Replacements in a minibinder against a Xylaria SRPBCC domain-containing protein

This site poses a mixed chemical problem. It offers a strand whose backbone can accept and donate hydrogen bonds, alongside leucine, isoleucine and phenylalanine side chains that a partner might shield from water. The target was an SRPBCC domain-containing protein from Xylaria, possibly a single domain of it. All structures and binding changes here were computed from predicted interfaces, and none was measured.

Target sequence: MVSASATIEIARSPAQVRHVFIDFARFHEWCQGPVKAVQTLAPEGRIDIGDKVKVAFGGGISVTAEITENSPAEFRWRASLPGLLKAEHSFQFEESKVTPGSTTFVNSESFTGFLSLLSSGSHDGSSPGFEKFNQSLKQRAERLEES

Starting binder sequence: QVLLDEIIERIRNAPDREEFRREVDRFRRAFRRLREAIGADSLALRALGRAFAALARERYAELQ

Computed backbone of the complex, before any changes:
């Protein structure tokens, strides 16, 4: 398994951070890093498990992904390149163990695939792009008024 | 706009080597743009590149 992850502390509740994250129509206002946009493909912007999204990376390049989790604690999608590679991208909104009331946000992606698994063991890697995304989410969420 | 999953489907379903080469070229151009957008040292891109090379070799061998 090949994976990458980045974690950040955000001074807002998990529900507040999640609310900012799933508002995909406003992603372009704050989002930085590899993912530039997420477009909901289901009617009326539905984001239930099984619904599809189009994930854009810039340069006109995108992939179709399927939502595999949408709970208060986790939003996850899977991009599949048929018979080649699957990528599970997870966004976790955990209650912080460091600062009560805050969020520990975990941004991670793991890859599975027929050929890439045969060529490697477990790999964990830092992801500067995930760190940049996390920082932009933190800045956006912390600028919103608490209510 | 380029959907990577669609290009891969076309490569897997290419009826002959001419169509196969066209879609491989399309993938290669998309992959280069993705490297520019995400970063050349990405683990994800390295895995994708290795997997694609293997797919392309296998598919080419199946075609006439």
């Amino acid at each position: 398994m090949v994976s990458a992850s980045a974690t950040i502390e955000i001074a807002r509740s998990p529900a507040q951070v999640r609310h900012v994250f799933i508002d995909f129509a406003r992603f372009h206002e704050w989002c930085q890093g590899p993912v530039k946009a997420v477009q909901t493909l289901a009617p009326e912007g539905r984001i239930d498990i099984g619904d599809k999204v189009k994930v854009a990376f810039g340069g006109g390049i995108s992939v179709t992904a399927e939502i595999t989790e949408n709970s208060p604690a986790e939003f996850r999608w899977r991009a599949s390149l048929p018979g080649l590679l699957k990528a599970e991208h997870s966004f976790q909104f955990e209650e912080s163990k460091v600062t009560p009331g805050s969020t520990t946000f975990v941004n991670s992606e793991s890859f599975t695939g027929f050929l890439s698994l045969l060529s490697s063991g477990s790999h964990d890697g830092s992801s500067p792009g995930f760190e940049k995304f996390n920082q932009s989410l933190k800045q956006r969420a912390e600028r919103l008024e608490e209510s | 706009q380029v959907l990577l999953d669609e290009i891969i489907e076309r490569i897997r379903n290419a009826p002959d080597r001419e169509e196969f080469r066209r879609e491989v070229d399309r993938f290669r151009r998309a992959f280069r743009r993705l490297r520019e957008a995400i970063g050349a040292d990405s683990l994800a891109l390295r895995a994708l590149g290795r997997a694609f090379a293997a797919l392309a070799r296998e598919r080419y061998a199946e075609l006439q």

The 64-residue binder began with its N-terminus along target Gly60 to Thr64, its second helix over target Phe57 and Ile61, and its third against target Leu84 and Phe111. Each mutant was made from the running best, initially this design. Replacements always refer to the binder.

The first mutant carried Leu4 to Asp and Arg33 to Lys, and predicted affinity fell sharply. Leu4, at the start of helix 1, had packed against target Ile61 and Val63 and made a backbone hydrogen bond to target Ser62. Arg33, in helix 2, had bonded to the backbone of target Gly59. No reliable pose emerged, plausibly because a carboxylate is costly to bury among hydrocarbon side chains.

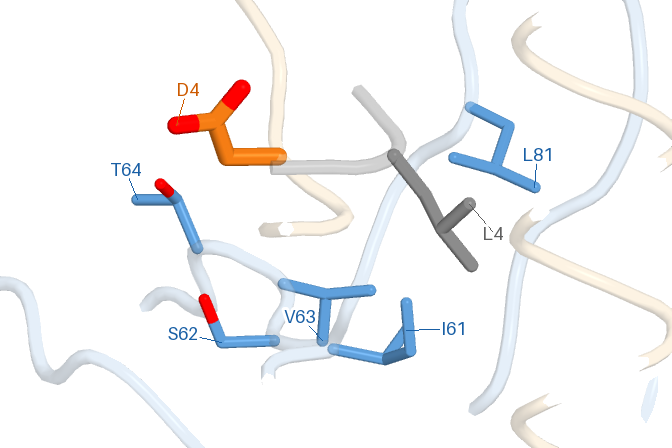
Leu4 to Asp, laid onto the earlier pose near target Ile61, Ser62 and Val63, with the old side chain gray, the new one orange and target residues blue. These views use one predicted model apiece and draw its polar contacts as dashes; some don't hold up in repeat predictions, and the text doesn't count them.

With Leu4 to His and Ala54 to Tyr, one would expect far weaker binding. The mutant could not be placed confidently. A polar ring may have suited the greasy surroundings of Leu4 poorly, though tyrosine also added bulk in helix 3, where Ala54 had made no steady contact.

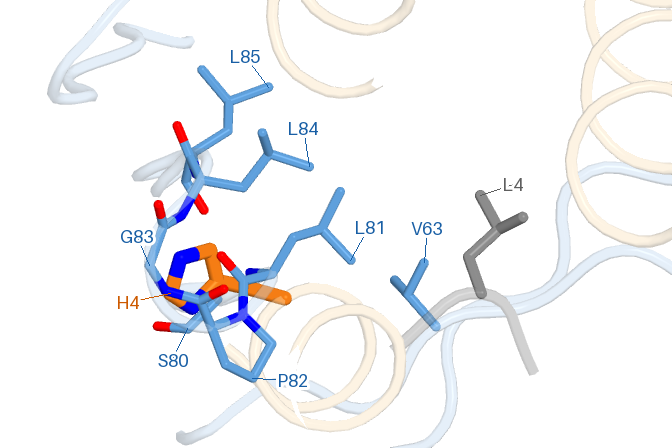
Leu4 to His, laid onto the earlier pose near target Val63, Leu81 and Leu84.

Introducing Ala30 to Glu and Leu55 to Gln severely impaired modelled binding. Ala30, in helix 2, had grazed target Ile61, and Leu55, in helix 3, had rested on target Leu84. Both replacements put polar groups beside nonpolar ones, and either might explain why no dependable pose remained.

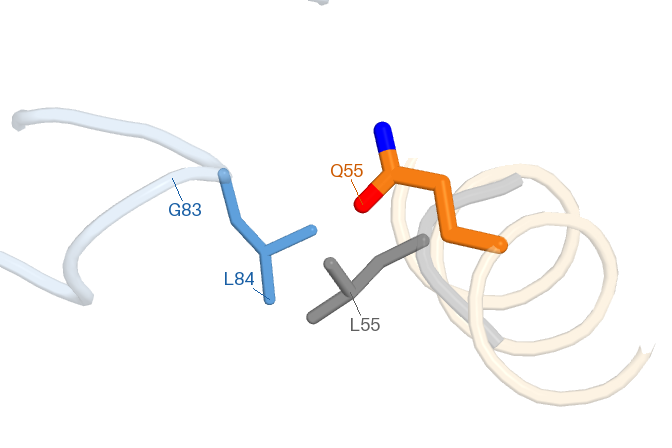
Leu55 to Gln with target Gly83 and Leu84.

Between the running best and the mutant with Leu3 to Gln and Leu34 to Arg, predictions strongly favored the running best. Leu3, in the N-terminal loop, had lain against target Lys54, Ser62 and Val63, while Leu34, in helix 2, had covered target Phe57 and Ile61. The pose became uncertain, perhaps because a charge replaced that hydrophobic cover.

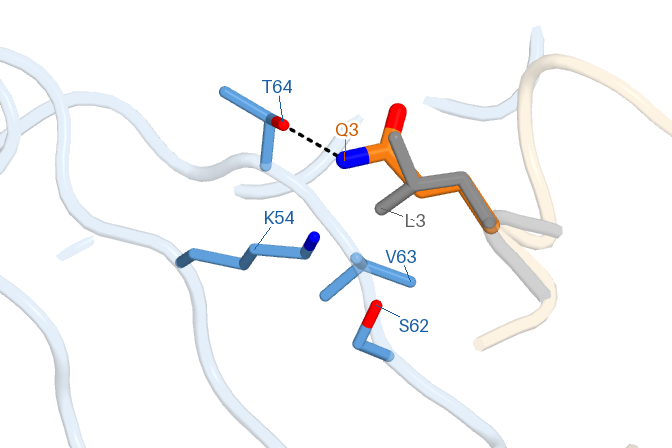
Leu3 to Gln with target Lys54, Ser62, Val63 and Thr64.

For Glu9 to Tyr with Ala54 to Thr, the computed verdict was essentially no change. Glu9, in helix 1, had only brushed target Pro82, and neither new side chain found a steady contact. Both positions appeared peripheral in this design.

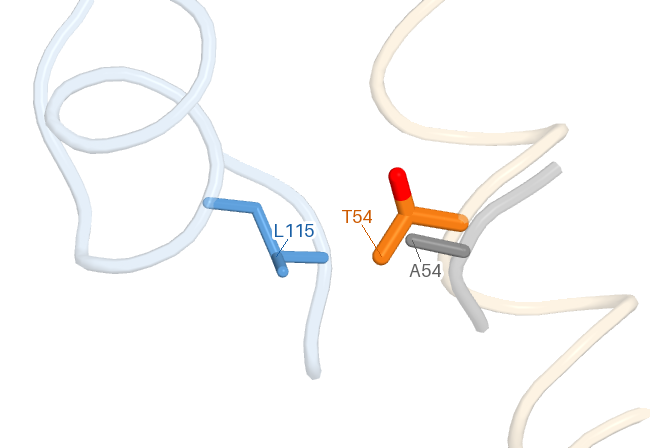
Ala54 to Thr with target Leu115.

After Leu3 to Val and Leu4 to Ala, predicted affinity decreased. Val3 retained only target Val63. Ala4 kept target Ile61 and the backbone bond to target Ser62 but no longer reached Val63, and binder Ile38 lost target Phe57. The shorter side chains apparently preserved the strand pairing while burying less surface.

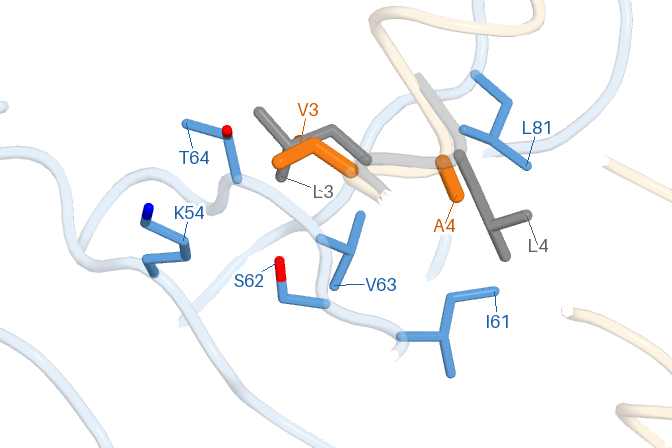
Leu3 to Val and Leu4 to Ala with target Lys54, Ile61, Ser62 and Val63.

The mutant with Leu43 to Asp and Phe52 to Ala, both in helix 3, would be expected to bind more weakly. Leu43 had packed on target Val2, whereas aspartate merely skimmed target Ser3, Ala4, Phe111 and Ser126. Ala52 lost phenylalanine's light touch on target Leu84, and binder Ile8 and Ala44 lost their packing too. Reduced nonpolar coverage was a likely cause.

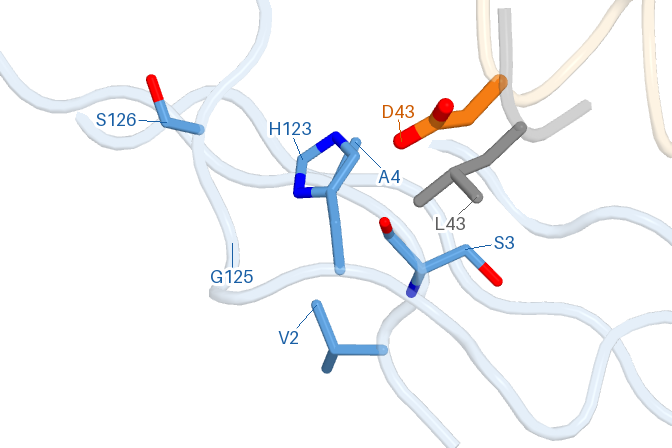
Leu43 to Asp with target Val2, Ser3, Ala4 and Ser126.

Together, Glu9 to Asn and Arg33 to Lys had little effect on modelled binding. Asn9 still brushed target Pro82, and Lys33 kept target Ile61 while giving up the hydrogen bond to target Gly59. That bond seemed dispensable, which pointed to Asp4 as the trouble in the first mutant.

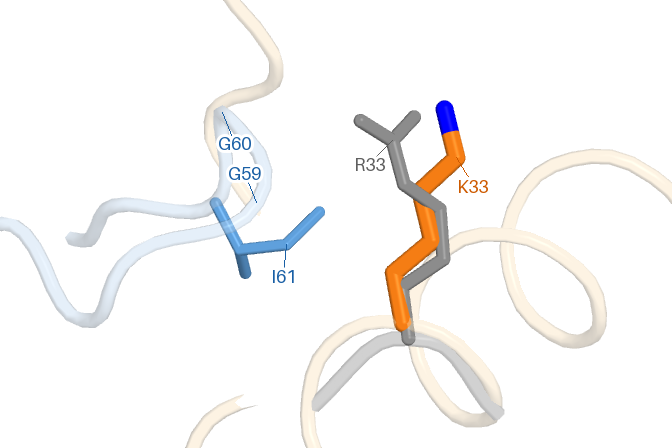
Arg33 to Lys with target Gly59, Gly60 and Ile61.

Against the mutant with Leu4 to Asn and Leu34 to Lys, the running best was by far the better predicted binder. No trustworthy pose was found. An amide and a charged amine had replaced the leucines flanking target Ile61, probably bringing groups that prefer water into a greasy contact.

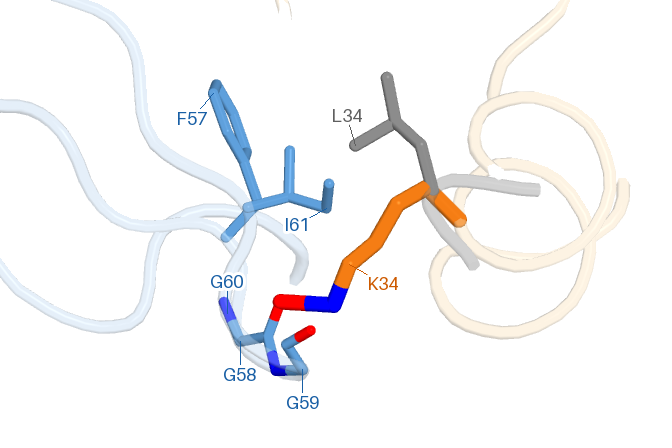
Leu34 to Lys with target Phe57, Gly58 and Ile61.

With Glu9 to Phe and Leu34 to Val, the computed verdict was impairment. Phe9 made no steady contact. Val34 still met target Phe57 and Ile61, and binder Ala30 settled on Ile61, but binder Leu4 lost target Val63 and binder Ile38 lost Phe57. Since position 9 had tolerated other replacements, the shorter valine was the likelier cause.

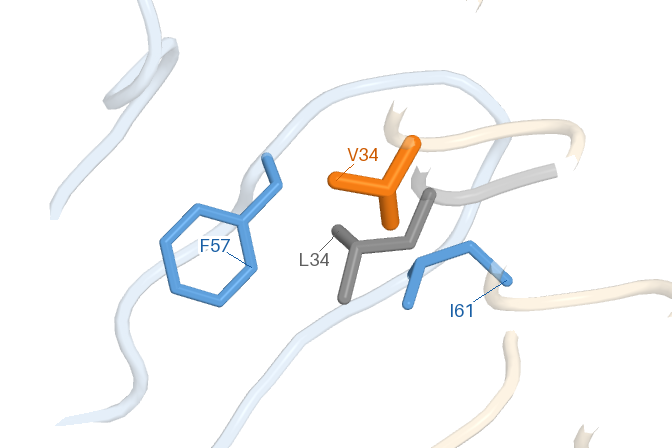
Leu34 to Val with target Phe57 and Ile61.

Following Ile8 to Leu and Leu55 to Met, predicted affinity increased, and this mutant became the running best. In helix 1, Ile8 had reached only target Leu84, whereas Leu8 also met target Leu81 and Pro82. Met55 stayed on Leu84. Binder Gln1 gained a hydrogen bond to target Ser62, while binder Leu43 and Ala51 changed partners. Leucine's different branching may have fitted better, though neither replacement was tested alone.

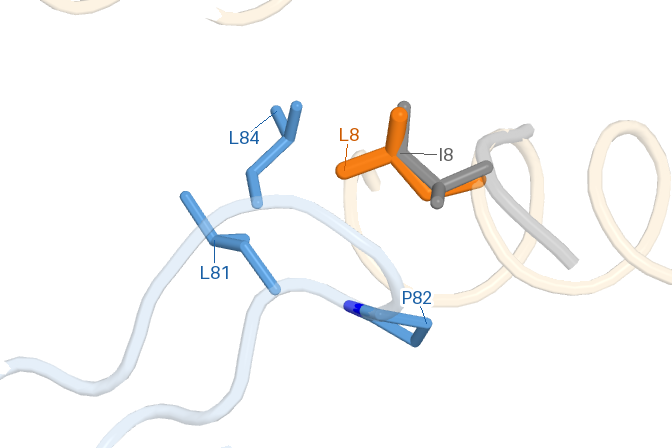
Ile8 to Leu with target Leu81, Pro82 and Leu84.

One would expect weaker binding from Leu43 to Trp with Phe52 to Met. Leu43, now against target His123 and Asp124, gave way to a tryptophan on target Val2. Phe52 had come to pack on target Leu84, which methionine only grazed. Either the bulky indole or the missing phenyl ring could have been responsible.

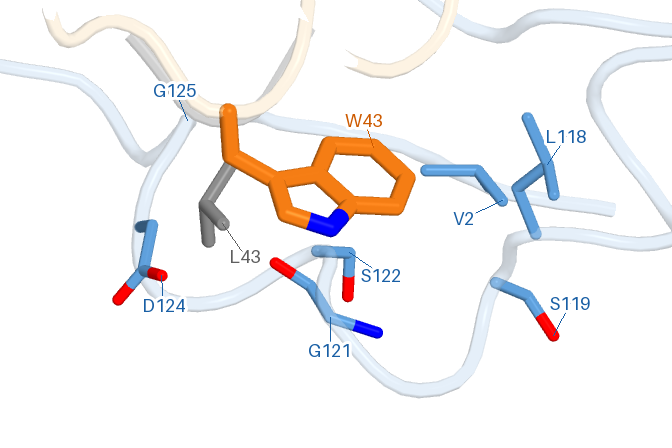
Leu43 to Trp with target Val2, Leu118 and Asp124.

When introduced, Asp5 to Ser and Phe52 to His greatly impaired modelled binding. Asp5, in helix 1, had hydrogen-bonded to both the side chain and backbone of target Thr64. Serine may have been too short to do so, and histidine was a more polar neighbor for target Leu84. The mutant had no convincing pose.

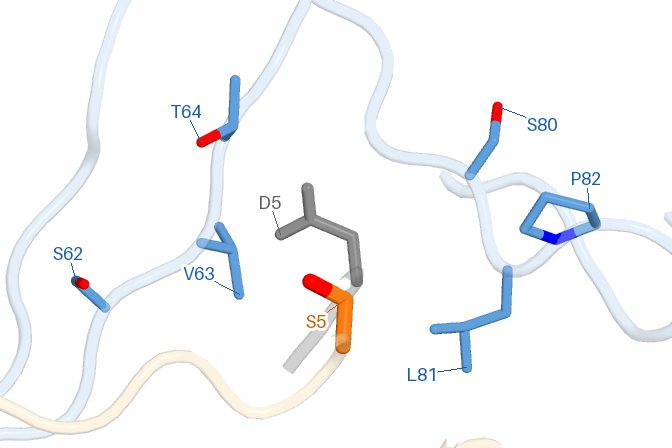
Asp5 to Ser with target Ser62, Val63 and Thr64.

Of the running best and the mutant with Asp5 to Leu and Leu43 to Phe, predictions favored the former by a wide margin. Phe43 packed on target Val2 and Phe111. Leu5 met target Ala79 but lacked the bonds to target Thr64, and binder Leu8 lost target Pro82 and Leu84. The aspartate had probably helped hold helix 1 in place.

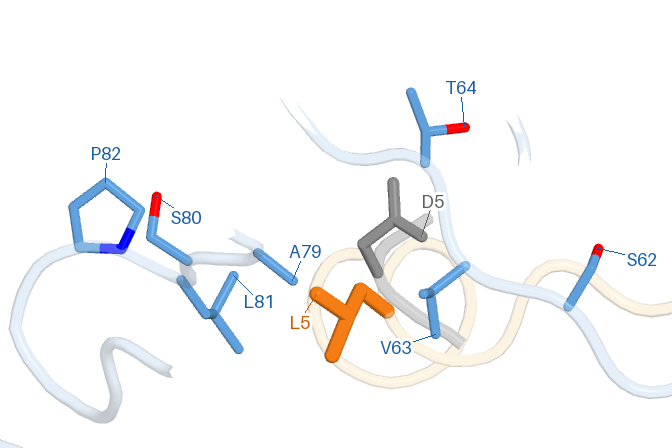
Asp5 to Leu with target Val63, Thr64 and Ala79.

For Ala47 to Val with Met55 to Tyr, the computed verdict was improvement, and both were carried into the running best. Ala47, in helix 3, had made no steady contact, but valine reached target Phe111 and Leu118. Tyr55 kept target Leu84 and added Gly83, while binder Leu43 settled on target Ser3, Ala4 and Phe111. Both larger side chains plausibly filled unused space.

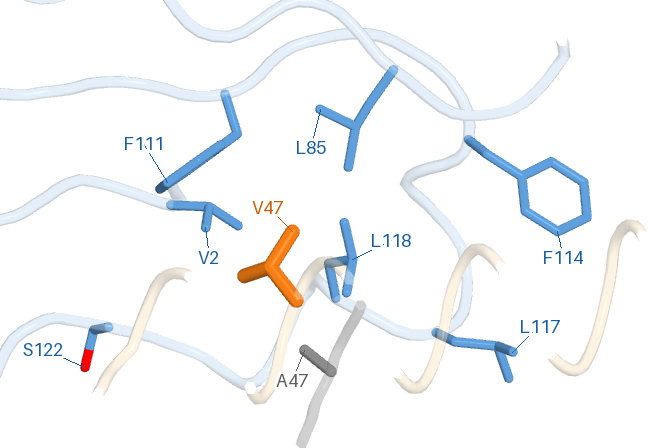
Ala47 to Val with target Phe111, Phe114 and Leu118.

After Arg12 to His and Ile38 to Phe, predicted affinity dropped. His12, in helix 1, lost arginine's glancing contact with target Pro82 and Gly83, and binder Leu8 slipped off Pro82. Phe38, in helix 2, met target Pro34 and Phe57 as isoleucine had. These small changes did not clearly explain the decline.

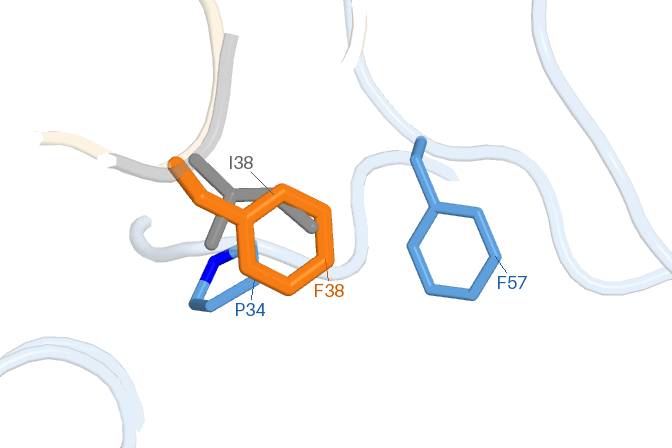
Ile38 to Phe with target Pro34 and Phe57.

The mutant with Leu8 to Ala and Ser42 to Asp would be expected to bind about as tightly as the running best, which was retained. Ala8 kept only target Leu81, and Asp42, in a loop previously without steady contact, brushed target Pro34 and Ser127. Binder Glu9 and Arg12 took over target Pro82, and binder Phe27 met target Leu84, perhaps compensating for the smaller side chain.

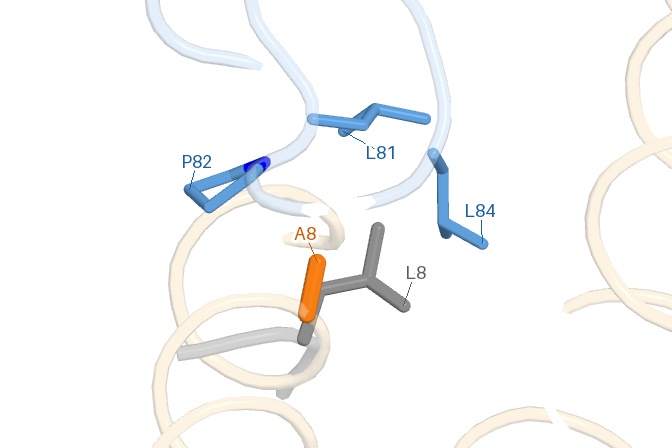
Leu8 to Ala with target Leu81, Pro82 and Leu84.

The best design overall therefore differed from the start by Ile8 to Leu, Ala47 to Val and Leu55 to Tyr. Its modelled interface was confident, and its predicted binding was far better than the starting design's.

Final binder sequence: QVLLDEILERIRNAPDREEFRREVDRFRRAFRRLREAIGADSLALRVLGRAFAAYARERYAELQ

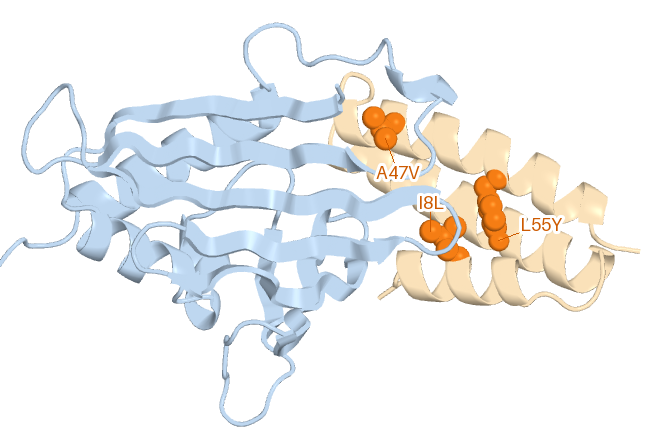
The final complex, with the target pale blue, the binder pale orange and side chains differing from the start as orange spheres.

Since replacements came in pairs, single-position preferences remained inferences. The predictions favored backbone pairing of binder Val2 and Leu4 with target Gly60 and Ser62, full-sized leucines at binder positions 3, 4 and 34 over target Phe57, Ile61 and Val63, and Asp5 bonded to target Thr64. They also favored nonpolar cover of target Leu84 by binder Phe52 and Tyr55, and moderately sized aliphatic side chains, binder Leu43 and Val47, at target Phe111. Binder positions 8, 9, 33 and 42 allowed some latitude. The predictions argued against polar or shortened side chains at positions 4 and 34, against giving up Asp5, and against charge or aromatic bulk at position 43.